# Sixteen Trials on a Minibinder for DNA-Deoxyinosine Glycosylase

The target is DNA-deoxyinosine glycosylase from Pseudoxanthomonas, possibly one domain of it.

Target sequence: MEEVLTGLPPVVASDCRVLILGSMPGAASIQASRYYAHPRNRFWPLMAALADVPEEASYGERLVALQRGGIGLWDVIGECRRAGSLDSAIVRGSERANALVPLIVSLGQLRVIAFNGATAASLFRRHVEPHLPELRQPVQRIALPSTSPAHAAMGLEALREAWSVLAPWREGSAHGGTGLRAQA

Starting binder, 89 residues: MKEKLKKLIDLIEEALPGSKIHLAIDKEGVALEVKSKEEKDPGVLEILVDPPPAGYAEVKGIGANIDEESLEKIAKAAEELYKELEKEQ

Co-folded model of the target and the binder:
């Protein structure tokens, strides 16, 4: 029993400064059509601090807050085939990368591509990097520890510390605007 | 459920010898993160087995250097573990 799994569409505004890429959405996210939907995924708890997303915010409000902070979302792999009755085993060689090259080239304000997990970074280097032209601005690649509940060795506080490297690039942290942010 | 978990771990070790396995068990379910021993681009196998109310099991091996037959055995073992945990509810 095989089925084609299709990932999620990008959530990226034209003024994106930080693009966060996972490898491919997990089963809960595909089923819900929402990024990082597994109840134990630490992504949204981390974004509460990084993007000023209220804990009670709806999914739509979360996306608006991310985009307002210059953060975009996608995954490296957009399609694959799965063998079995569970959301399990990927048929090797069936992975198809998302069209990240045209997206990245279109983002004139992009400064960071952050990878949610080492697998995303590895897939990007393999499937995307060889096809990227020289960009007009420097874009830093930052590999971050996975927020997946499977990455249980790293607790929320350690993840929060590691992911805090993104704070200077989001709009809110850069925009005390008038310097008032530094006084608070 | 310890027997089904042992079977799952044995299959992982057979498919990815020398891998590092991190196992976490709590009231919400079972999580395994498996990193192959390669120094460059280690493969990562992620396994989540969550009985109700979440109610699913997942084996995610994108990027892992593991053959399809081994992945099928691991997926079946994860499903068997899920059914046992569901039954204990």
């Amino acid at each position: 029993m095989e089925e084609v799994l299709t990932g999620l569409p990008p959530v990226v505004a034209s003024d994106c400064r930080v693009l966060i890429l996972g490898s491919m959405p997990g089963a809960a996210s595909i089923q819900a059509s929402r990024y990082y939907a597994h109840p134990r995924n630490r992504f949204w708890p981390l974004m509460a601090a990084l993007a000023d997303v209220p804990e009670e915010a709806s999914y739509g409000e979360r996306l608006v807050a991310l985009q307002r902070g210059g953060i975009g979302l996608w995954d490296v792999i957009g399609e694959c085939r799965r063998a079995g009755s569970l959301d399990s085993a990927i048929v090797r060689g069936s992975e198809r990368a998302n069209a990240l090259v045209p997206l990245i080239v279109s983002l004139g304000q992009l400064r960071v591509i952050a990878f949610n997990g080492a697998t995303a970074a590895s897939l990007f280097r393999r499937h995307v990097e060889p096809h990227l032209p020289e960009l007009r601005q420097p874009v830093q690649r930052i590999a971050l520890p996975s927020t997946s509940p499977a990455h249980a060795a790293m607790g929320l506080e350690a993840l929060r510390e590691a992911w805090s490297v993104l704070a200077p690039w989001r709009e809110g942290s850069a925009h005390g605007g008038t310097g008032l942010r530094a006084q608070a | 459920m310890k027997e089904k978990l042992k079977k799952l771990i044995d299959l992982i070790e057979e498919a990815l010898p020398g891998s590092k396995i991190h196992l976490a068990i709590d009231k919400e379910g079972v999580a395994l993160e498996v990193k192959s021993k390669e120094e460059k681009d280690p493969g990562v196998l992620e396994i989540l087995v969550d009985p109700p109310p979440a109610g699913y099991a997942e084996v995610k091996g994108i990027g892992a250097n593991i053959d399809e037959e081994s992945l099928e055995k691991i997926a079946k073992a994860a499903e068997e573990l899920y059914k046992e945990l569901e039954k204990e509810q």

Everything here was computed: no binder was made or tested in a laboratory, and both the structures and the binding effects are predictions.

## Trial 1: Ala54→Ile

We began in the binder's loop between strands 3 and 4. The edit was Ala54→Ile. The old alanine, a very small side chain, had no lasting contact with the target.

Predicted binding was stronger, and the Ile54 design became the incumbent. In its model, Ile54 lay against the target's His38, Pro39 and Arg40. The likely reason is size: isoleucine offers a greasy surface where alanine had left the target untouched. Nearby, the binder's Tyr56 lost its contacts with His38, so the gain was not free.

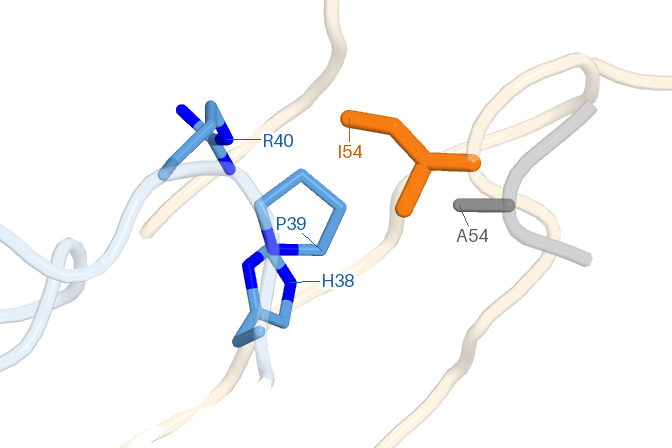
Close-up of Ala54→Ile, with the old side chain in gray, the new one in orange and the target's His38, Pro39 and Arg40 in blue. Dashes in these pictures mark polar contacts in a single prediction; only those that persist from model to model count as bonds in the text.

## Trial 2: Ile62→Glu

Next came the loop after strand 4, and the edit Ile62→Glu. In the incumbent, Ile62 sat among the target's Met24, Ile77, Ile90, Glu95 and Leu123, a mostly hydrophobic group.

Predicted binding was far weaker, and the incumbent stayed. Glu62 kept none of those contacts and touched only the target's Thr119. Charge probably explains it: a carboxylate is costly to bury among greasy side chains, and the target's own Glu95 would repel it.

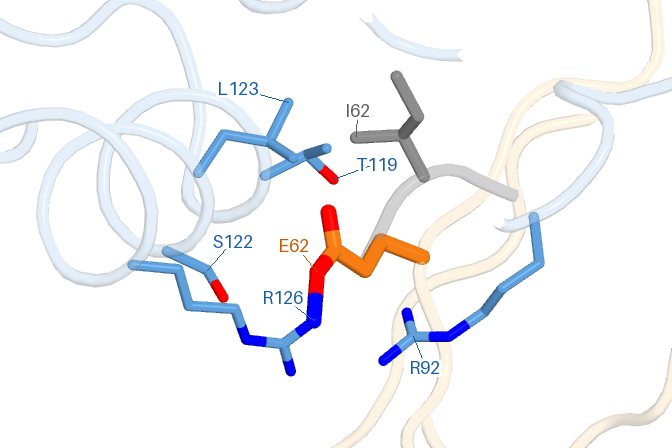
Close-up of Ile62→Glu, the old binder laid onto the new pose, with the target's Arg92, Thr119, Ser122, Leu123 and Arg126.

## Trial 3: Val59→Thr and Ile62→Leu

This trial paired two edits. Val59→Thr was in strand 4, where the valine made only slight contact with the target's Ser88. Ile62→Leu returned to the hydrophobic site just described, this time with another greasy residue.

The pair was predicted to bind far more weakly, so the incumbent held. Thr59 touched the target's Leu86, and its backbone hydrogen-bonded to Ser88. Leu62 kept Glu95 and Leu123 and added Ser23, but lost Met24, Ile77 and Ile90. Further off, the binder's Glu28 lost Arg40, and its Asp41 traded a salt bridge with Arg125 for one with Arg126. Leucine's different shape may have suited the site less well, but the trial cannot separate the two edits.

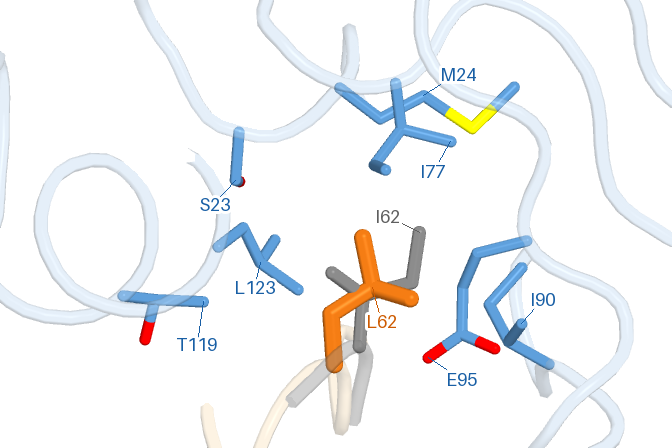
Close-up of Ile62→Leu, with the target's Ser23, Met24, Ile77, Ile90, Glu95, Thr119 and Leu123.

## Trial 4: Val59→Pro and Ile66→Leu

Strand 4 came up again, with Val59→Pro, joined by Ile66→Leu in the loop before helix 2. Both old residues made only marginal contact: Val59 with the target's Ser88, Ile66 with its Arg92.

Predicted binding fell a long way, and the incumbent was kept. The modelled complex was too uncertain for any new contacts to be read. A plausible culprit is the proline, which has no backbone N–H to give to a hydrogen bond and sits poorly inside a strand. Still, the leucine was changed alongside it, so that remains an inference.

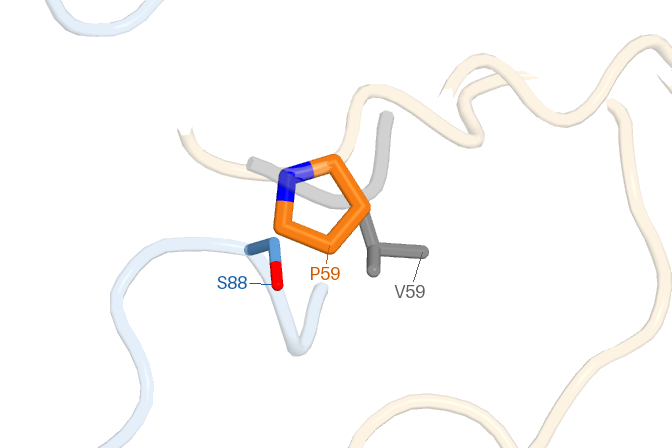
Close-up of Val59→Pro, with the target's Ser88.

## Trial 5: Glu33→Gln and Asn65→Asp

Here the two edits were far apart. Glu33→Gln was in strand 2, where the glutamate touched the target's His151 and hydrogen-bonded to it. Asn65→Asp was in the loop after strand 4, where the asparagine hydrogen-bonded to the target's Arg92.

The prediction was far weaker binding, and the incumbent survived. Gln33 still touched His151 but without the hydrogen bond. Asp65, by contrast, formed a salt bridge with Arg92, which looks like an improvement on paper. Losing the negative charge beside His151 may have mattered more, though the binder's Ile54 also lost His38 and Pro39, and the pair was never split.

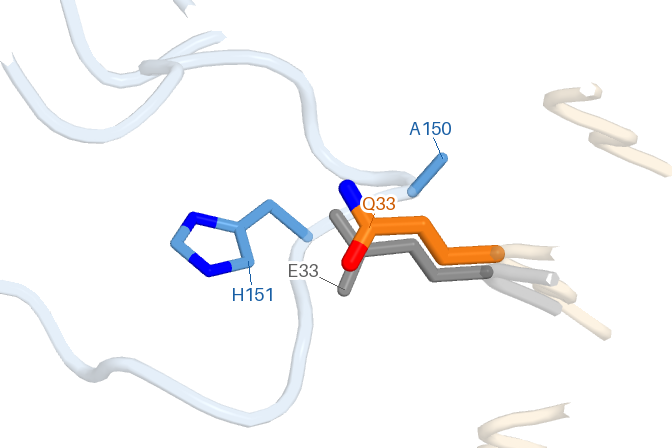
Close-up of Glu33→Gln, with the target's Ala150 and His151.

## Trial 6: Ile62→Arg

Position 62 came back on its own, with Ile62→Arg. The isoleucine's neighbors were as before: the target's Met24, Ile77, Ile90, Glu95 and Leu123.

Once more predicted binding was much weaker, and the incumbent did not change. No reliable placement emerged, so we cannot say where Arg62 went. Arginine could in principle pair with Glu95, yet it fared no better than glutamate had. The simplest common reading is that a charged side chain of either sign is out of place in this greasy site.

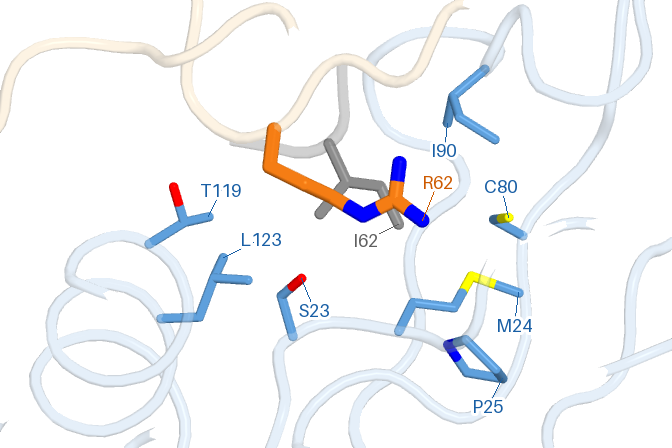
Close-up of Ile62→Arg, with the target's Ser23, Met24, Pro25, Cys80, Ile90, Thr119 and Leu123.

## Trial 7: Val59→Leu and Lys60→Trp

Two neighbors in strand 4 changed together. Val59→Leu enlarged a residue with slight contact to the target's Ser88. Lys60→Trp replaced a lysine whose side chain hydrogen-bonded to the target's Ser23 and to the backbone of Met24.

Predicted binding was weaker, though not as drastically as in the trials just before, and the incumbent remained. Leu59 gained Leu86 and Ala89, including backbone hydrogen bonding with Ala89, while Trp60 lay against Ser88 and Ile90. These new contacts did not compensate. A fair guess is that tryptophan could not replace the lysine's two hydrogen bonds, but Leu59 may share the blame.

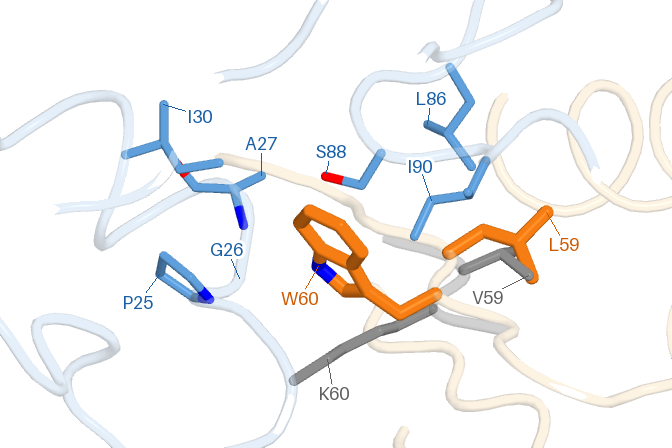
Close-up of Lys60→Trp and Val59→Leu, with the target's Pro25, Gly26, Ala27, Ile30, Leu86, Ser88 and Ile90.

## Trial 8: Tyr56→Ile and Glu68→Ala

Tyr56→Ile was in strand 4, where the tyrosine touched the target's Ala28. Glu68→Ala was in helix 2. That glutamate touched the target's Ala83 and Val91, but also sat near the target's Glu2, which carries the same negative charge.

Predicted binding was stronger, and the double variant became the incumbent. The contacts tell a mixed story. Ala68 now touched Ala89, but Ile56 held no lasting contact, and Ile54 lost His38, Pro39 and Arg40 in this model. Relief of the repulsion with Glu2 is one likely contribution; how much each edit gave is unknown.

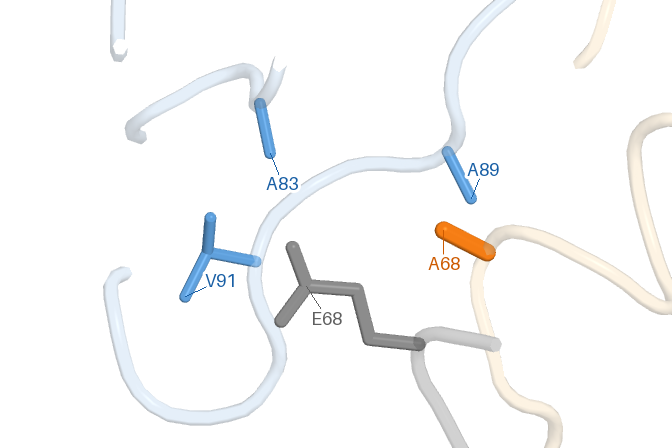
Close-up of Glu68→Ala, with the target's Ala83, Ala89 and Val91.

## Trial 9: Asp50→Leu

We moved to the end of strand 3 and the edit Asp50→Leu. The aspartate hydrogen-bonded to the target's His38 and formed a salt bridge with its Arg40.

Binding was predicted to be far weaker, so the incumbent stood. The new pose was not dependable enough to describe. Leucine has no charge and cannot hydrogen-bond through its side chain, so both interactions would have been lost, which probably accounts for the drop.

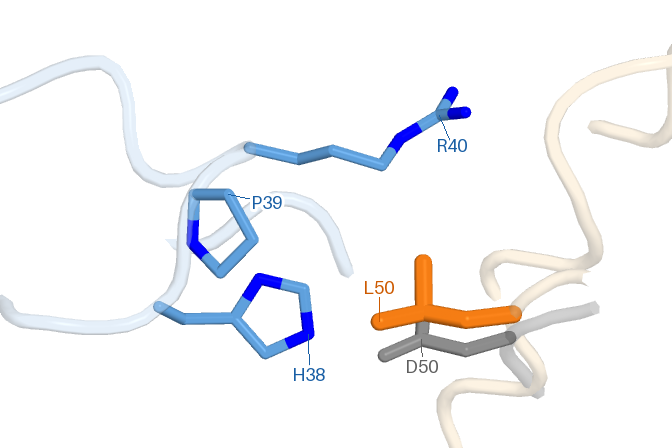
Close-up of Asp50→Leu, with the target's His38, Pro39 and Arg40.

## Trial 10: Asp50→Asn

The same position then took a subtler edit, Asp50→Asn. Asparagine is almost the same size as aspartate and still polar, but neutral. The partners at stake were again the target's His38 and Arg40.

The predicted loss was again large, and the incumbent was unchanged. No trustworthy pose came out here either. Because size and polarity were nearly preserved, this single edit points to the negative charge itself as what Arg40 needs.

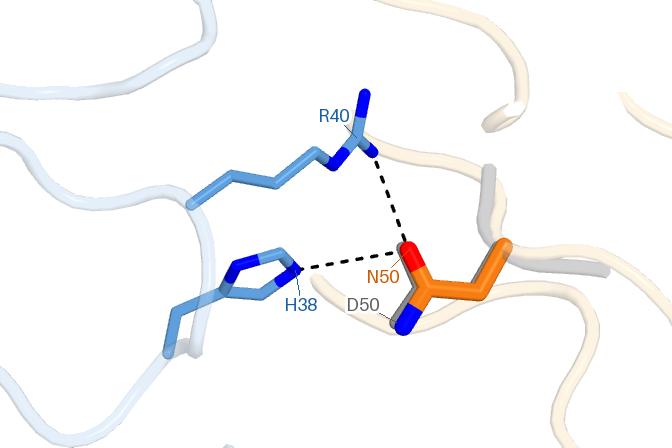
Close-up of Asp50→Asn, with the target's His38 and Arg40.

## Trial 11: Asp50→Gly and Glu58→Ile

Asp50→Gly removed the side chain at position 50 altogether. With it came Glu58→Ile in strand 4, where the glutamate touched the target's Gly26 and its side chain hydrogen-bonded to the backbone of Ala27.

Predicted binding was far weaker, and the incumbent stayed put. The model could not settle the complex. Losing the charge opposite Arg40 would be enough to explain this, given the two preceding trials, so the cost of Ile58 stays hidden.

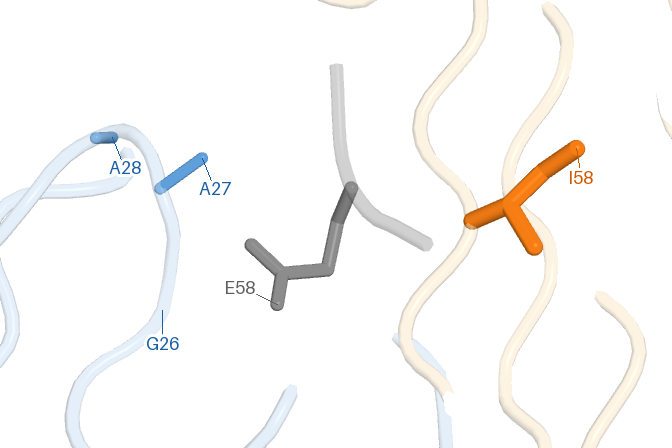
Close-up of Glu58→Ile, the variant laid onto the earlier design's pose, with the target's Gly26, Ala27 and Ala28.

## Trial 12: Glu33→Thr and Asp67→Tyr

Glu33→Thr returned to strand 2 and the glutamate's hydrogen bond with the target's His151. Asp67→Tyr was in the loop before helix 2, where the aspartate made only faint contact with the target's Arg92.

This pair, too, was predicted to bind far more weakly, leaving the incumbent in place. Its pose was unreliable. Threonine is shorter than glutamate and uncharged, so the His151 interaction was probably lost, but Tyr67 could also have done harm.

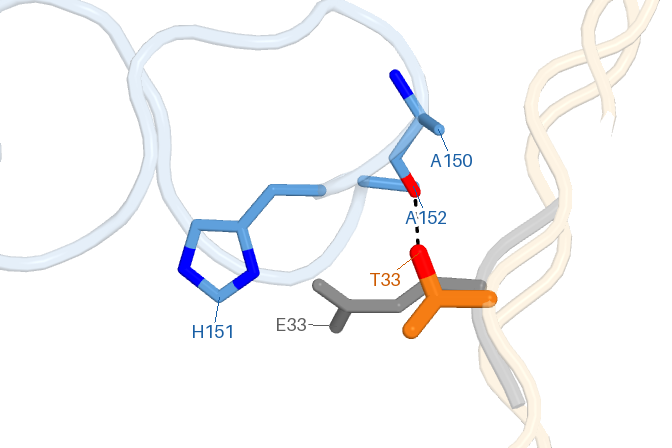
Close-up of Glu33→Thr, with the target's Ala150, His151 and Ala152.

## Trial 13: Ala24→Trp and Val49→Ile

Ala24→Trp put a large aromatic ring in strand 1, where the alanine had only grazed the target's Ala152. Val49→Ile was in strand 3, where the valine's backbone hydrogen-bonded to the target's Arg40.

Predicted binding was essentially unchanged, and the incumbent was retained. Trp24 did rest on Ala152, but His22 of the binder lost that same residue. Ile49 showed no lasting contact, while the binder's Asp26 and Glu28 both formed salt bridges with Arg40. Gains and losses may simply have offset each other.

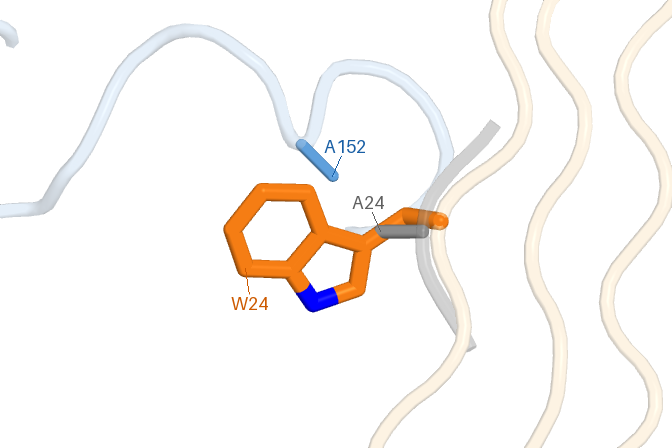
Close-up of Ala24→Trp, with the target's Ala152.

## Trial 14: His22→Met and Asp67→Ile

His22→Met was in strand 1, where the histidine covered the target's Ala152 and Ala153. Asp67→Ile altered the loop residue near the target's Arg92.

Predicted binding was much weaker, and the incumbent was not displaced. Met22 kept Ala153 but lost Ala152, and Ile67 held nothing steadily. Removing a negative charge near Arg92 may have hurt, but the contacts do not fully explain so large a drop.

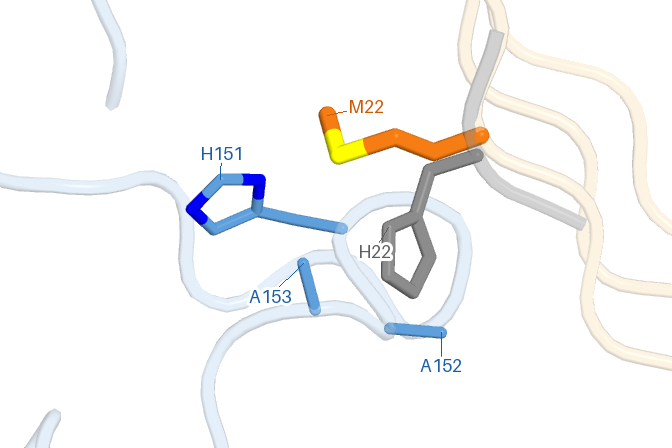
Close-up of His22→Met, with the target's His151, Ala152 and Ala153.

## Trial 15: Leu32→Ile and Lys83→Glu

Leu32→Ile was a conservative edit in strand 2, at a residue just brushing the target's Ala150. Lys83→Glu reversed a charge in helix 2, at a residue with no lasting target contact.

Predicted binding was stronger, and this design became the incumbent. Neither new residue made a notable contact of its own. Elsewhere, Asp26 formed a salt bridge with the target's Arg40, and Ile54 again touched Pro39 and Arg40. Why these edits should bring that about is not clear from the contacts.

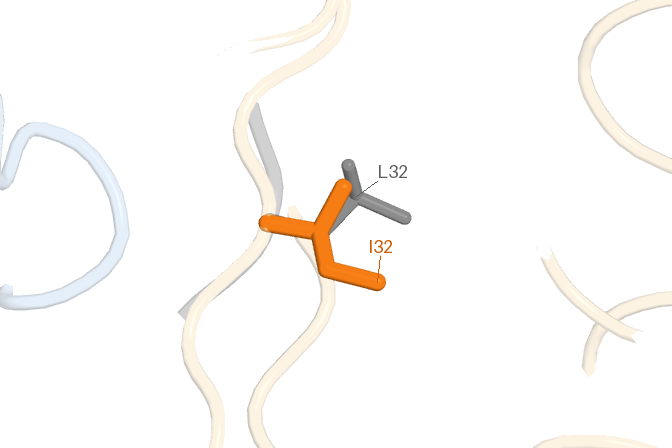
Close-up of Leu32→Ile, with no target residue close enough to be drawn.

## Trial 16: Glu28→Trp and Ile32→Asn

Glu28→Trp was in the loop between strands 1 and 2, where the glutamate lay against the target's Arg40. Ile32→Asn put a polar residue in strand 2, beside the target's Ala150.

Predicted binding was far weaker, and the incumbent kept its place. No pose could be trusted. Loss of a negative charge near Arg40 is a reasonable suspect, but Asn32 was changed at the same time.

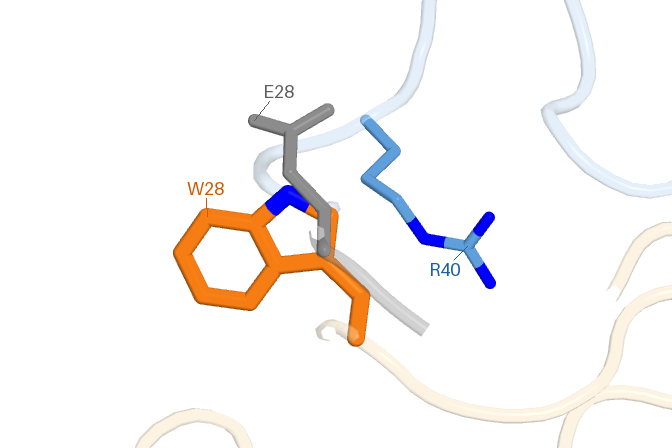
Close-up of Glu28→Trp, with the target's Arg40.

## The design that came out ahead

The overall best was the incumbent from trial 15, carrying Ala54→Ile, Tyr56→Ile, Glu68→Ala, Leu32→Ile and Lys83→Glu. Its predicted binding was far stronger than the starting design's.

Final binder: MKEKLKKLIDLIEEALPGSKIHLAIDKEGVAIEVKSKEEKDPGVLEILVDPPPIGIAEVKGIGANIDAESLEKIAKAAEELYEELEKEQ

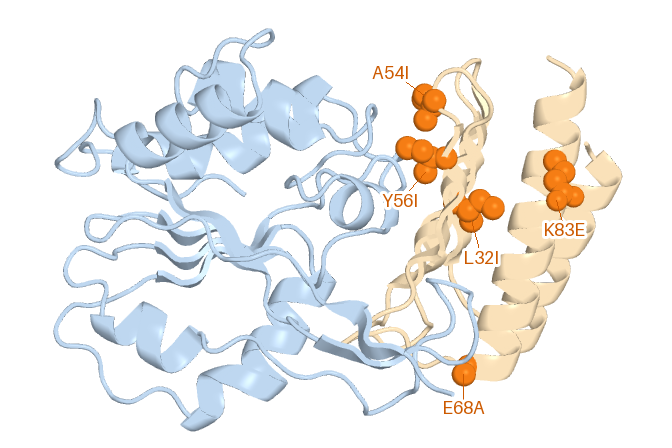
The whole final complex, with the target in pale blue, the binder in pale orange and the side chains that differ from the start as orange spheres.

## What this target wants from a binder

The predictions favor, above all, negative charge facing the target's Arg40. Asp50 is the clearest case: leucine and asparagine each failed alone, and glycine failed in a pair. Asp26 and Glu28 also face Arg40 in the final model, though Glu28 was tested only alongside another edit.

Position 62 calls for a hydrophobic side chain, and isoleucine was the best tried. Glutamate and arginine each failed there alone, so charge is to be avoided; leucine's failure is less certain, since Val59 changed too. At position 54, a greasy side chain large enough to reach Pro39 and Arg40 is favored over alanine.

Other advice is more tentative, because the edits came in pairs. Keeping Glu33 near His151, Lys60 near Ser23 and Met24, and His22 on Ala152 and Ala153 looks prudent. So does keeping Val59, since threonine, proline and leucine all accompanied losses. On helix 2, a negative charge near the target's Glu2 is probably best avoided.

One caution remains: new contacts alone did not guarantee a better prediction. Trp60 and Asp65 both gained them in designs that fell behind.